Our target was a DUF6306 domain-containing protein from an unclassified Sphingomonas.

Here is its sequence: MSARDDLLASLNELLEAERAGARVALDALKDAVSTKAEHLLRDVRADESRWCAMLSHHIARLGGQPSRQTGAFHGKAMAIADPIARLAFLNRGQAWVVRRLEALMPGVADDDALRGDLQAMWDSHRVNIGRTEDFLTTLKQPADQSK

The site was a mostly helical surface, rich in arginines, with some leucines and alanines among them.

We began with this 76-residue minibinder: MSEEKRERRRRILEEFRRVLAPEEAIFLLYVLSQEEDGEIAKILERLIDILYEDYSQVRKVADVLEKIFKKMEEEE

Co-folded model of the target and the binder:
Amino acid sequence: MSARDDLLASLNELLEAERAGARVALDALKDAVSTKAEHLLRDVRADESRWCAMLSHHIARLGGQPSRQTGAFHGKAMAIADPIARLAFLNRGQAWVVRRLEALMPGVADDDALRGDLQAMWDSHRVNIGRTEDFLTTLKQPADQSK
Amino acid sequence: MSEEKRERRRRILEEFRRVLAPEEAIFLLYVLSQEEDGEIAKILERLIDILYEDYSQVRKVADVLEKIFKKMEEEE
């Protein structure tokens, strides 16, 4: 498998993962626990949709075929009935994407546009991971208080 | 169930009308295309291609979606 084919496979893996995350954020609106949770989910969905478009663009530009598939994470996440546990699981999926981006970045050093876009994607996921952790901590603190 | 599917279509249409970014509109059409069958799925995929080429058509696409789902509700 050529270096280009390895890169395209990695970008498509990320594309399928981002679709899965965006679909979880969409579907989780049905039972979001608060307006704050709804805003967080819509923001995650918007960001991950942007990264789907960015990945599709680069896959096509590099001569590949952008995947039409949703990653298996979506089915796993939606099997979690508790919306708070599901949100935590979504956040672990976002952390997985961060690790994949860190593994991929050294191999794209000579493609400035792709490297810059992957860096922006990395930055966005780190922000959203922190926001989700803060939200979950707020819920845990009220439930953890013996009132 | 058919009632749950109608409600899901309605929720996705509400999200579609709310979004401002091209990438989200295309994502929502993708979700619908994965959940519909036959000619409806093919139409949804063509609408995705239209928005990729010219996002200025997003209002027309929203009107087409509403007509499609209204017609489907009348036949269900």

Every structure and binding effect I'll describe was computed, and none was measured.

The binder's second helix laid F27, L28 and V31 against target L26, while its Y30 hydrogen-bonded to target T70 and the backbone of target R68. From the first helix, binder E15 formed salt bridges with target R42 and R45. Each variant was built on the current lead, initially this design.

## A21->T + E23->Y + E76->D

For A21->T + E23->Y + E76->D, predicted affinity was similar to the current lead's. Tyrosine lay against target S49, R50 and A53, as glutamate had, and the two loop positions made no lasting contact. The edits weren't kept.

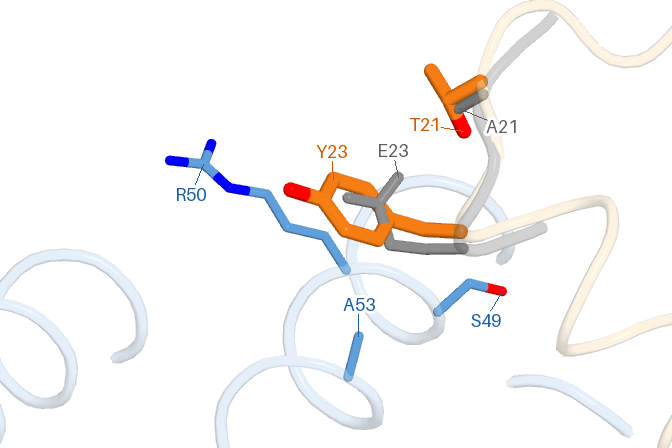
E23->Y and A21->T with target S49, R50 and A53; old side chains are gray, new ones orange and target residues blue. Dashes in these pictures mark polar contacts in a single prediction; the text follows the consensus of the predictions, so the two can differ.

## M1->S + R8->K

In a word, the prediction for M1->S + R8->K was better. Lysine kept the first helix's salt bridge to target D27 without arginine's closeness to target R23, perhaps easing repulsion. Position 1 lay off the interface, though I can't exclude a contribution. Both edits entered the current lead.

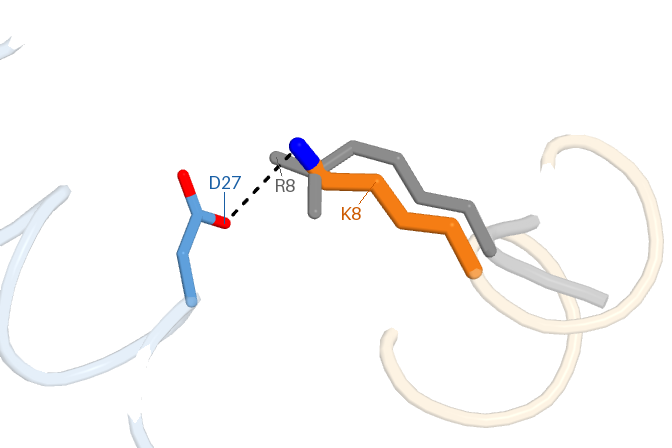
R8->K with target D27.

## E23->D + Y30->N + E35->Q

With E23->D + Y30->N + E35->Q, modelled binding was far looser, and no reliable pose emerged. Binder Y30 had rested against target R19 and R68, and binder E35 had paired with target R23. Losing that ring and that charge plausibly hurt.

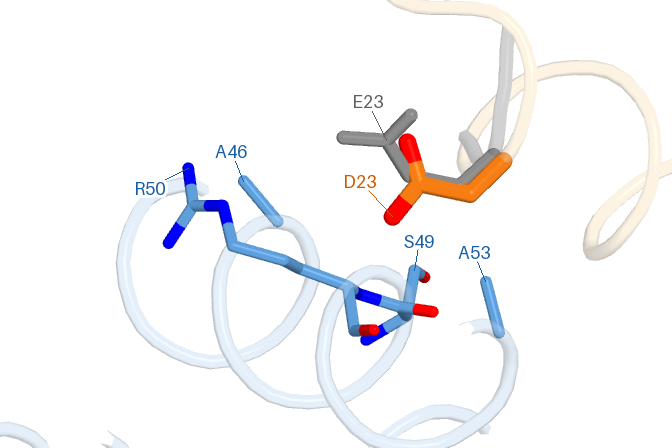
E23->D laid onto the earlier pose, with target S49, R50 and A53.

## E15->N + F27->W + Y30->E

Checked in silico, E15->N + F27->W + Y30->E looked like a major downgrade. The binder sat differently, and position 15 lost both salt bridges. Phenylalanine had nestled among target A22, R23, L26, R45 and S49, whereas tryptophan lay over S49, R50 and A53. The new glutamate paired with target R45, apparently too little compensation.

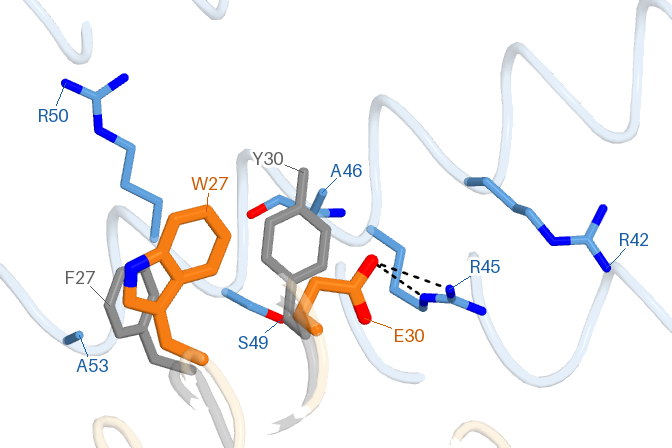
F27->W and Y30->E with target R45, S49, R50 and A53, the old binder laid onto the new pose.

## E15->A + E35->K + E45->R

Predicted affinity for E15->A + E35->K + E45->R was much lower, with no convincing placement. All three glutamates had paired with target arginines. Removing one charge and reversing two probably traded attraction for repulsion.

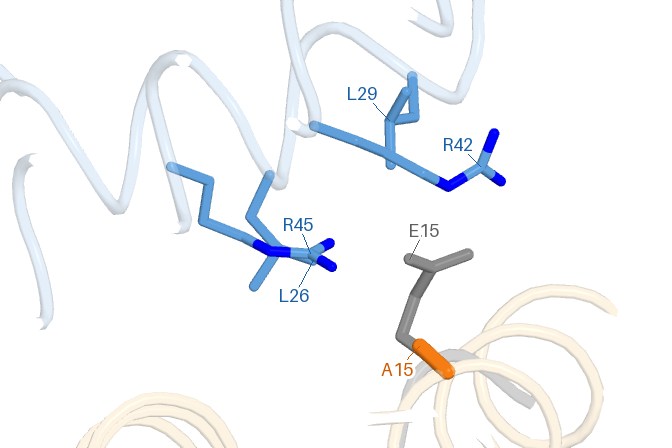
E15->A laid onto the earlier pose, with target L29, R42 and R45.

## K8->H + R11->L + P22->S

I'd sum up the prediction for K8->H + R11->L + P22->S as much worse. Histidine only grazed target D27, leucine lost arginine's contact with target K30, and position 22 stayed off the interface. Binder I12 and F27 also came away from target L26, suggesting a wider disturbance.

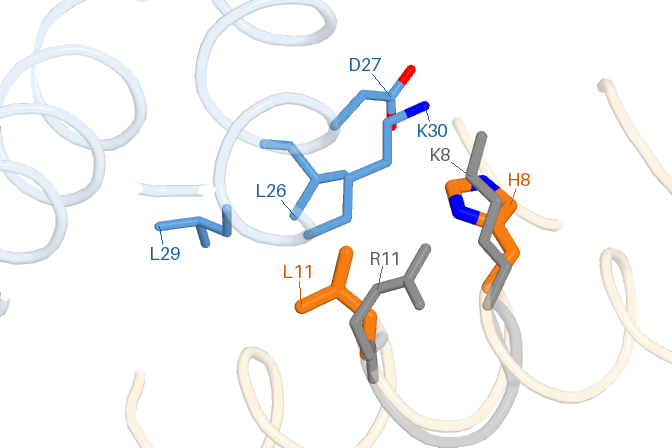
R11->L and K8->H with target L26, D27, L29 and K30.

## V31->E + Q34->Y

V31->E + Q34->Y was expected to bind far more loosely, and its pose was uncertain. Valine had sat against target R23 and L26. Glutamate might suit the arginine, but burying charge beside leucine is costly. Tyrosine also added bulk where glutamine had only brushed the target.

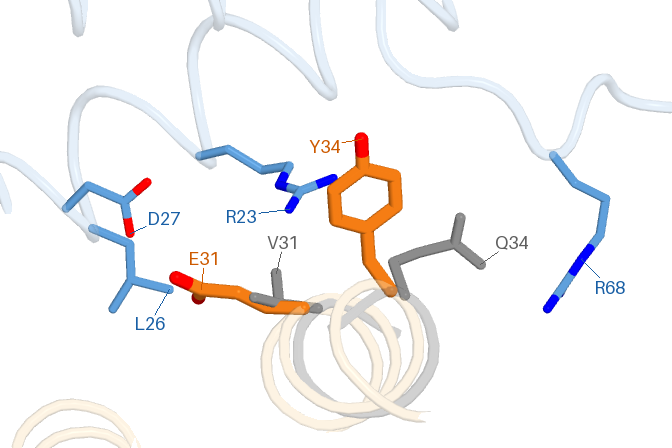
V31->E and Q34->Y laid onto the earlier pose, with target R23, L26 and R68.

## E15->I + Y30->S

In the computation, E15->I + Y30->S looked like a large step down. Isoleucine couldn't bridge to target R42 and R45, and serine met target A46 in place of tyrosine's hydrogen-bonding partners. The binder shifted and shed other first-helix contacts, as though two anchors had gone.

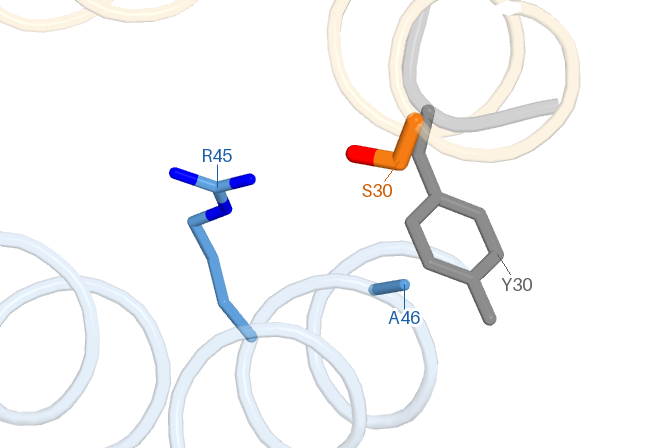
Y30->S with target R45 and A46, the old binder laid onto the new pose.

## R11->L + E23->Y

R11->L + E23->Y left predicted affinity about the same. Leucine exchanged target K30 for the hydrophobic L26 and L29, while tyrosine stayed on target S49 and R50. So leucine could be tolerated, which points the earlier loss toward K8->H, P22->S or the combination. The current lead stood.

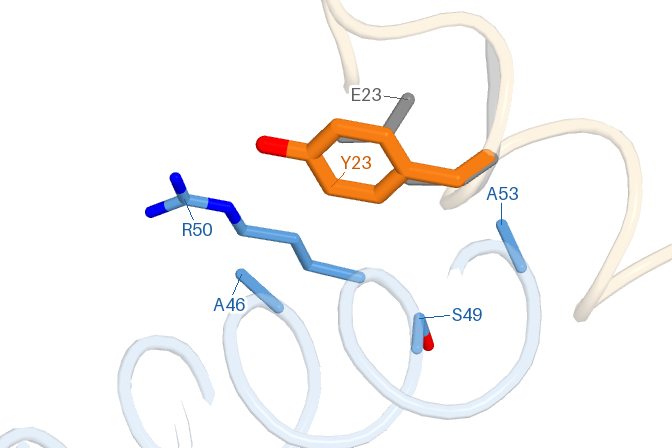
E23->Y with target S49, R50 and A53.

## E15->W + R18->Q + F27->W

Put briefly, E15->W + R18->Q + F27->W was predicted to be far worse, with no dependable pose. Glutamine removed a positive charge near target R42, but any relief was presumably outweighed by losing binder E15's salt bridges or crowding binder F27's niche.

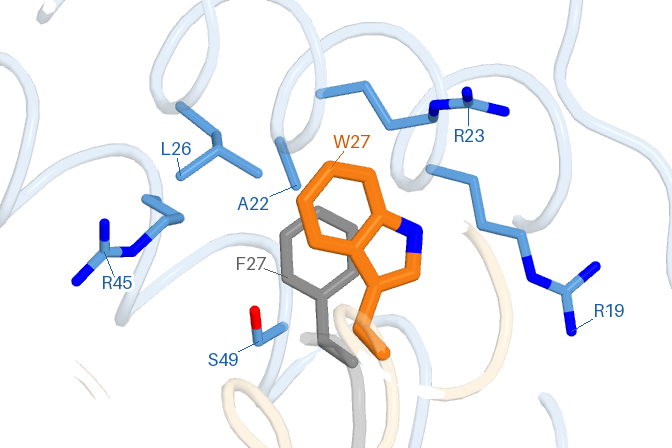
F27->W laid onto the earlier pose, with target A22, R23, L26, R45 and S49.

## E23->H + E45->Q

E23->H + E45->Q was modelled on par with the current lead and wasn't kept. Histidine held on to target S49 and R50. The third helix lost its salt bridge to target R68, so that pairing seemed dispensable. Binder F27 also lost touch with target L26, at no evident net cost.

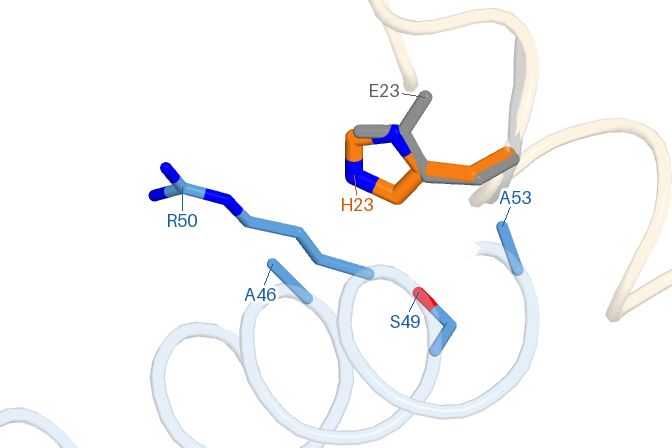
E23->H with target S49, R50 and A53.

## R11->K + E24->R

In silico, R11->K + E24->R looked like a severe downgrade, with no clear placement. Lysine conserved the charge beside target K30, so I suspect position 24. Its glutamate had touched target A46, and an arginine there could repel the neighbouring target R45.

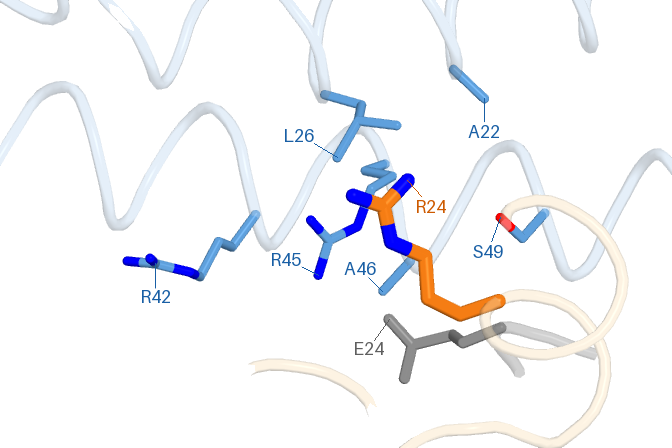
E24->R laid onto the earlier pose, with target R42, R45 and A46.

## K8->R + E15->D

Computed affinity for K8->R + E15->D was far lower, and the pose was unresolved. Arginine at position 8 had been accommodated in the starting design, making aspartate the likelier cause. It kept the charge but was one carbon shorter, perhaps too short to bridge target R42 and R45 while lying against L29.

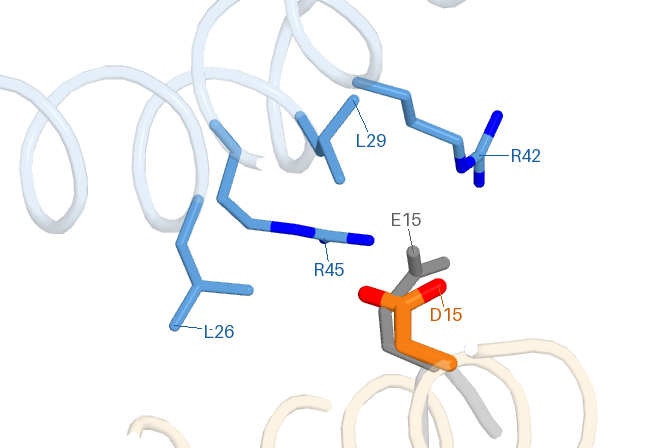
E15->D laid onto the earlier pose, with target L29, R42 and R45.

## E23->H + Q34->D + I68->L

My word for the prediction on E23->H + Q34->D + I68->L would be better. Aspartate turned a glancing contact with target R23 into a salt bridge. Histidine stayed on target S49 and R50, and binder position 68, in the fourth helix, made no lasting contact. Binder E35 no longer sat near the like-charged target D27, though binder Y30 lost its hydrogen bond to target T70.

The new bridge is an appealing explanation, but no variant isolated it. All three edits entered the current lead.

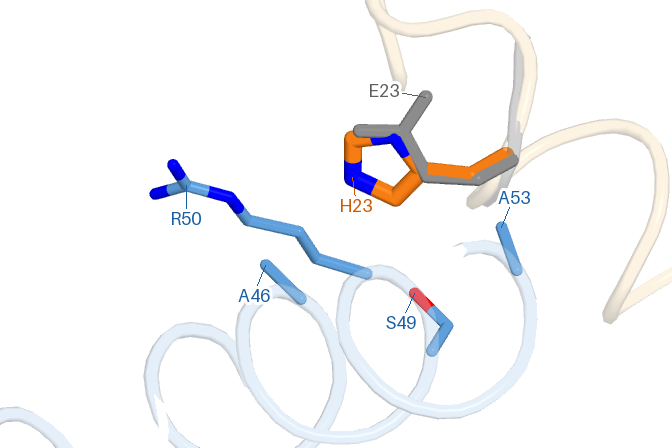
E23->H with target A46, S49, R50 and A53.

## R11->Y + I12->E + L28->Y

R11->Y + I12->E + L28->Y was expected to bind much more loosely than the current lead. The tyrosines gained hydrogen bonds to target R42 and R45, but glutamate scarcely reached target L26, which isoleucine had covered. Binder E15 also lost its close fit against target L29 and R45. New polar contacts apparently couldn't replace that packing.

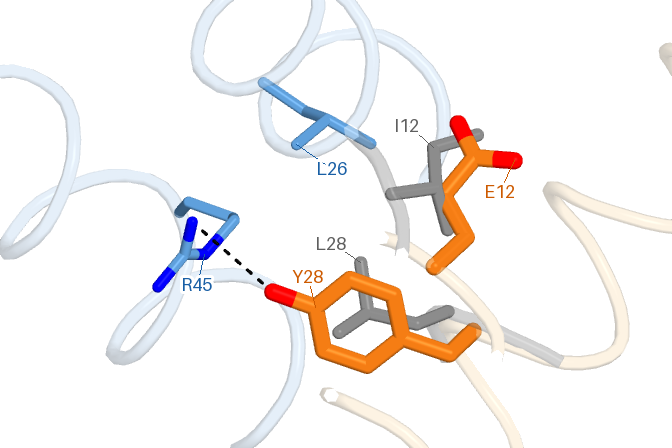
L28->Y and I12->E with target L26 and R45.

## R18->G + F27->R + D34->Y

Once modelled, R18->G + F27->R + D34->Y looked like a big setback, without a trustworthy pose. It put a positive charge between target R23 and R45, removed the new salt bridge and placed flexible glycine in a helix. Any of these could have hurt.

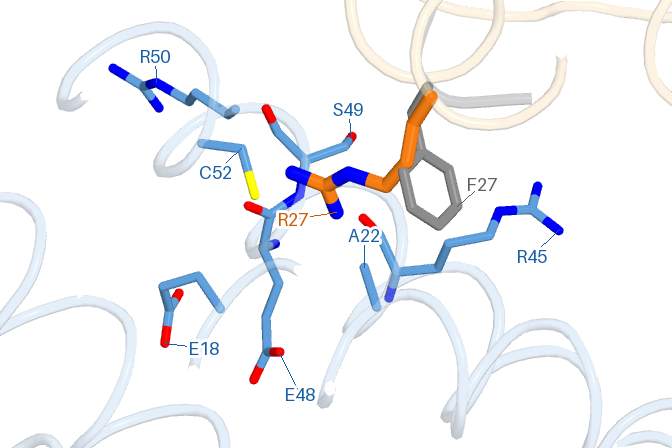
F27->R laid onto the earlier pose, with target A22, R45 and S49.

## F27->I + L28->E

For F27->I + L28->E, predicted affinity was far lower, and the binder couldn't be placed reliably. Both original side chains had covered target L26. A smaller branched residue and a charged one probably left that patch poorly matched.

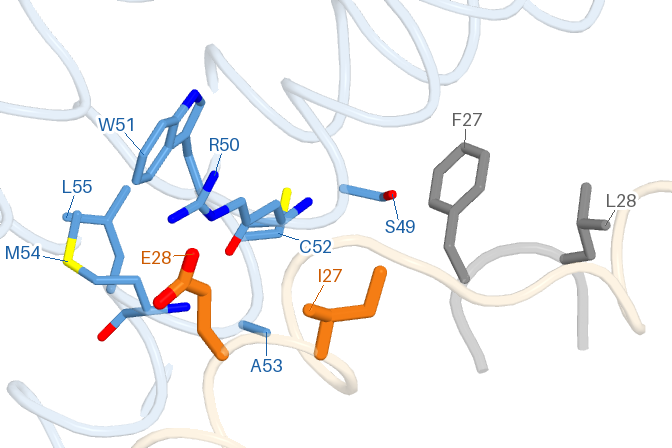
F27->I and L28->E laid onto the earlier pose, with target S49, R50 and A53.

## What the predictions favored

The best design carried M1->S + R8->K + E23->H + Q34->D + I68->L. It was predicted to be far better than the start, with a confidently modelled interface.

Here is its sequence: SSEEKREKRRRILEEFRRVLAPHEAIFLLYVLSDEEDGEIAKILERLIDILYEDYSQVRKVADVLEKLFKKMEEEE

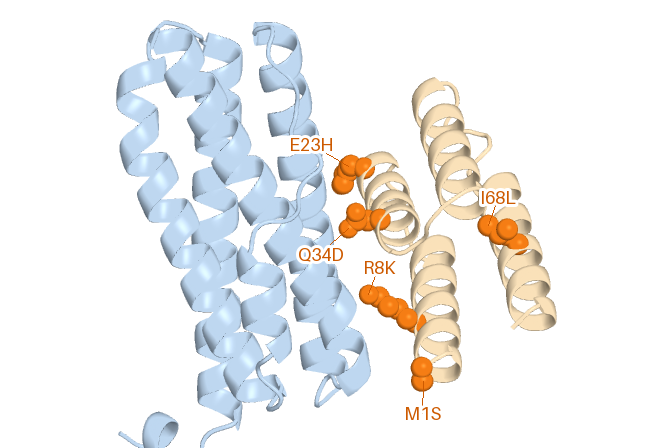
The final complex, target pale blue and binder pale orange, with side chains that differ from the start as orange spheres.

Because edits came in groups, these lessons are inferences. The predictions favored a hydrophobic centre of binder I12, F27, L28 and V31 around target L26, with binder Y30 offering a ring and a hydrogen bond at target R68. Around it, they favored matched charges: a full-length glutamate at binder position 15 for target R42 and R45, acids at 34 and 35 for target R23, and lysine at 8 for target D27.

Binder positions 11, 23 and 45 allowed some variety. The changes to avoid, on these predictions, were adding positive charge opposite the target's arginines, putting charge into the hydrophobic centre, resizing binder F27, and giving up binder E15 or Y30.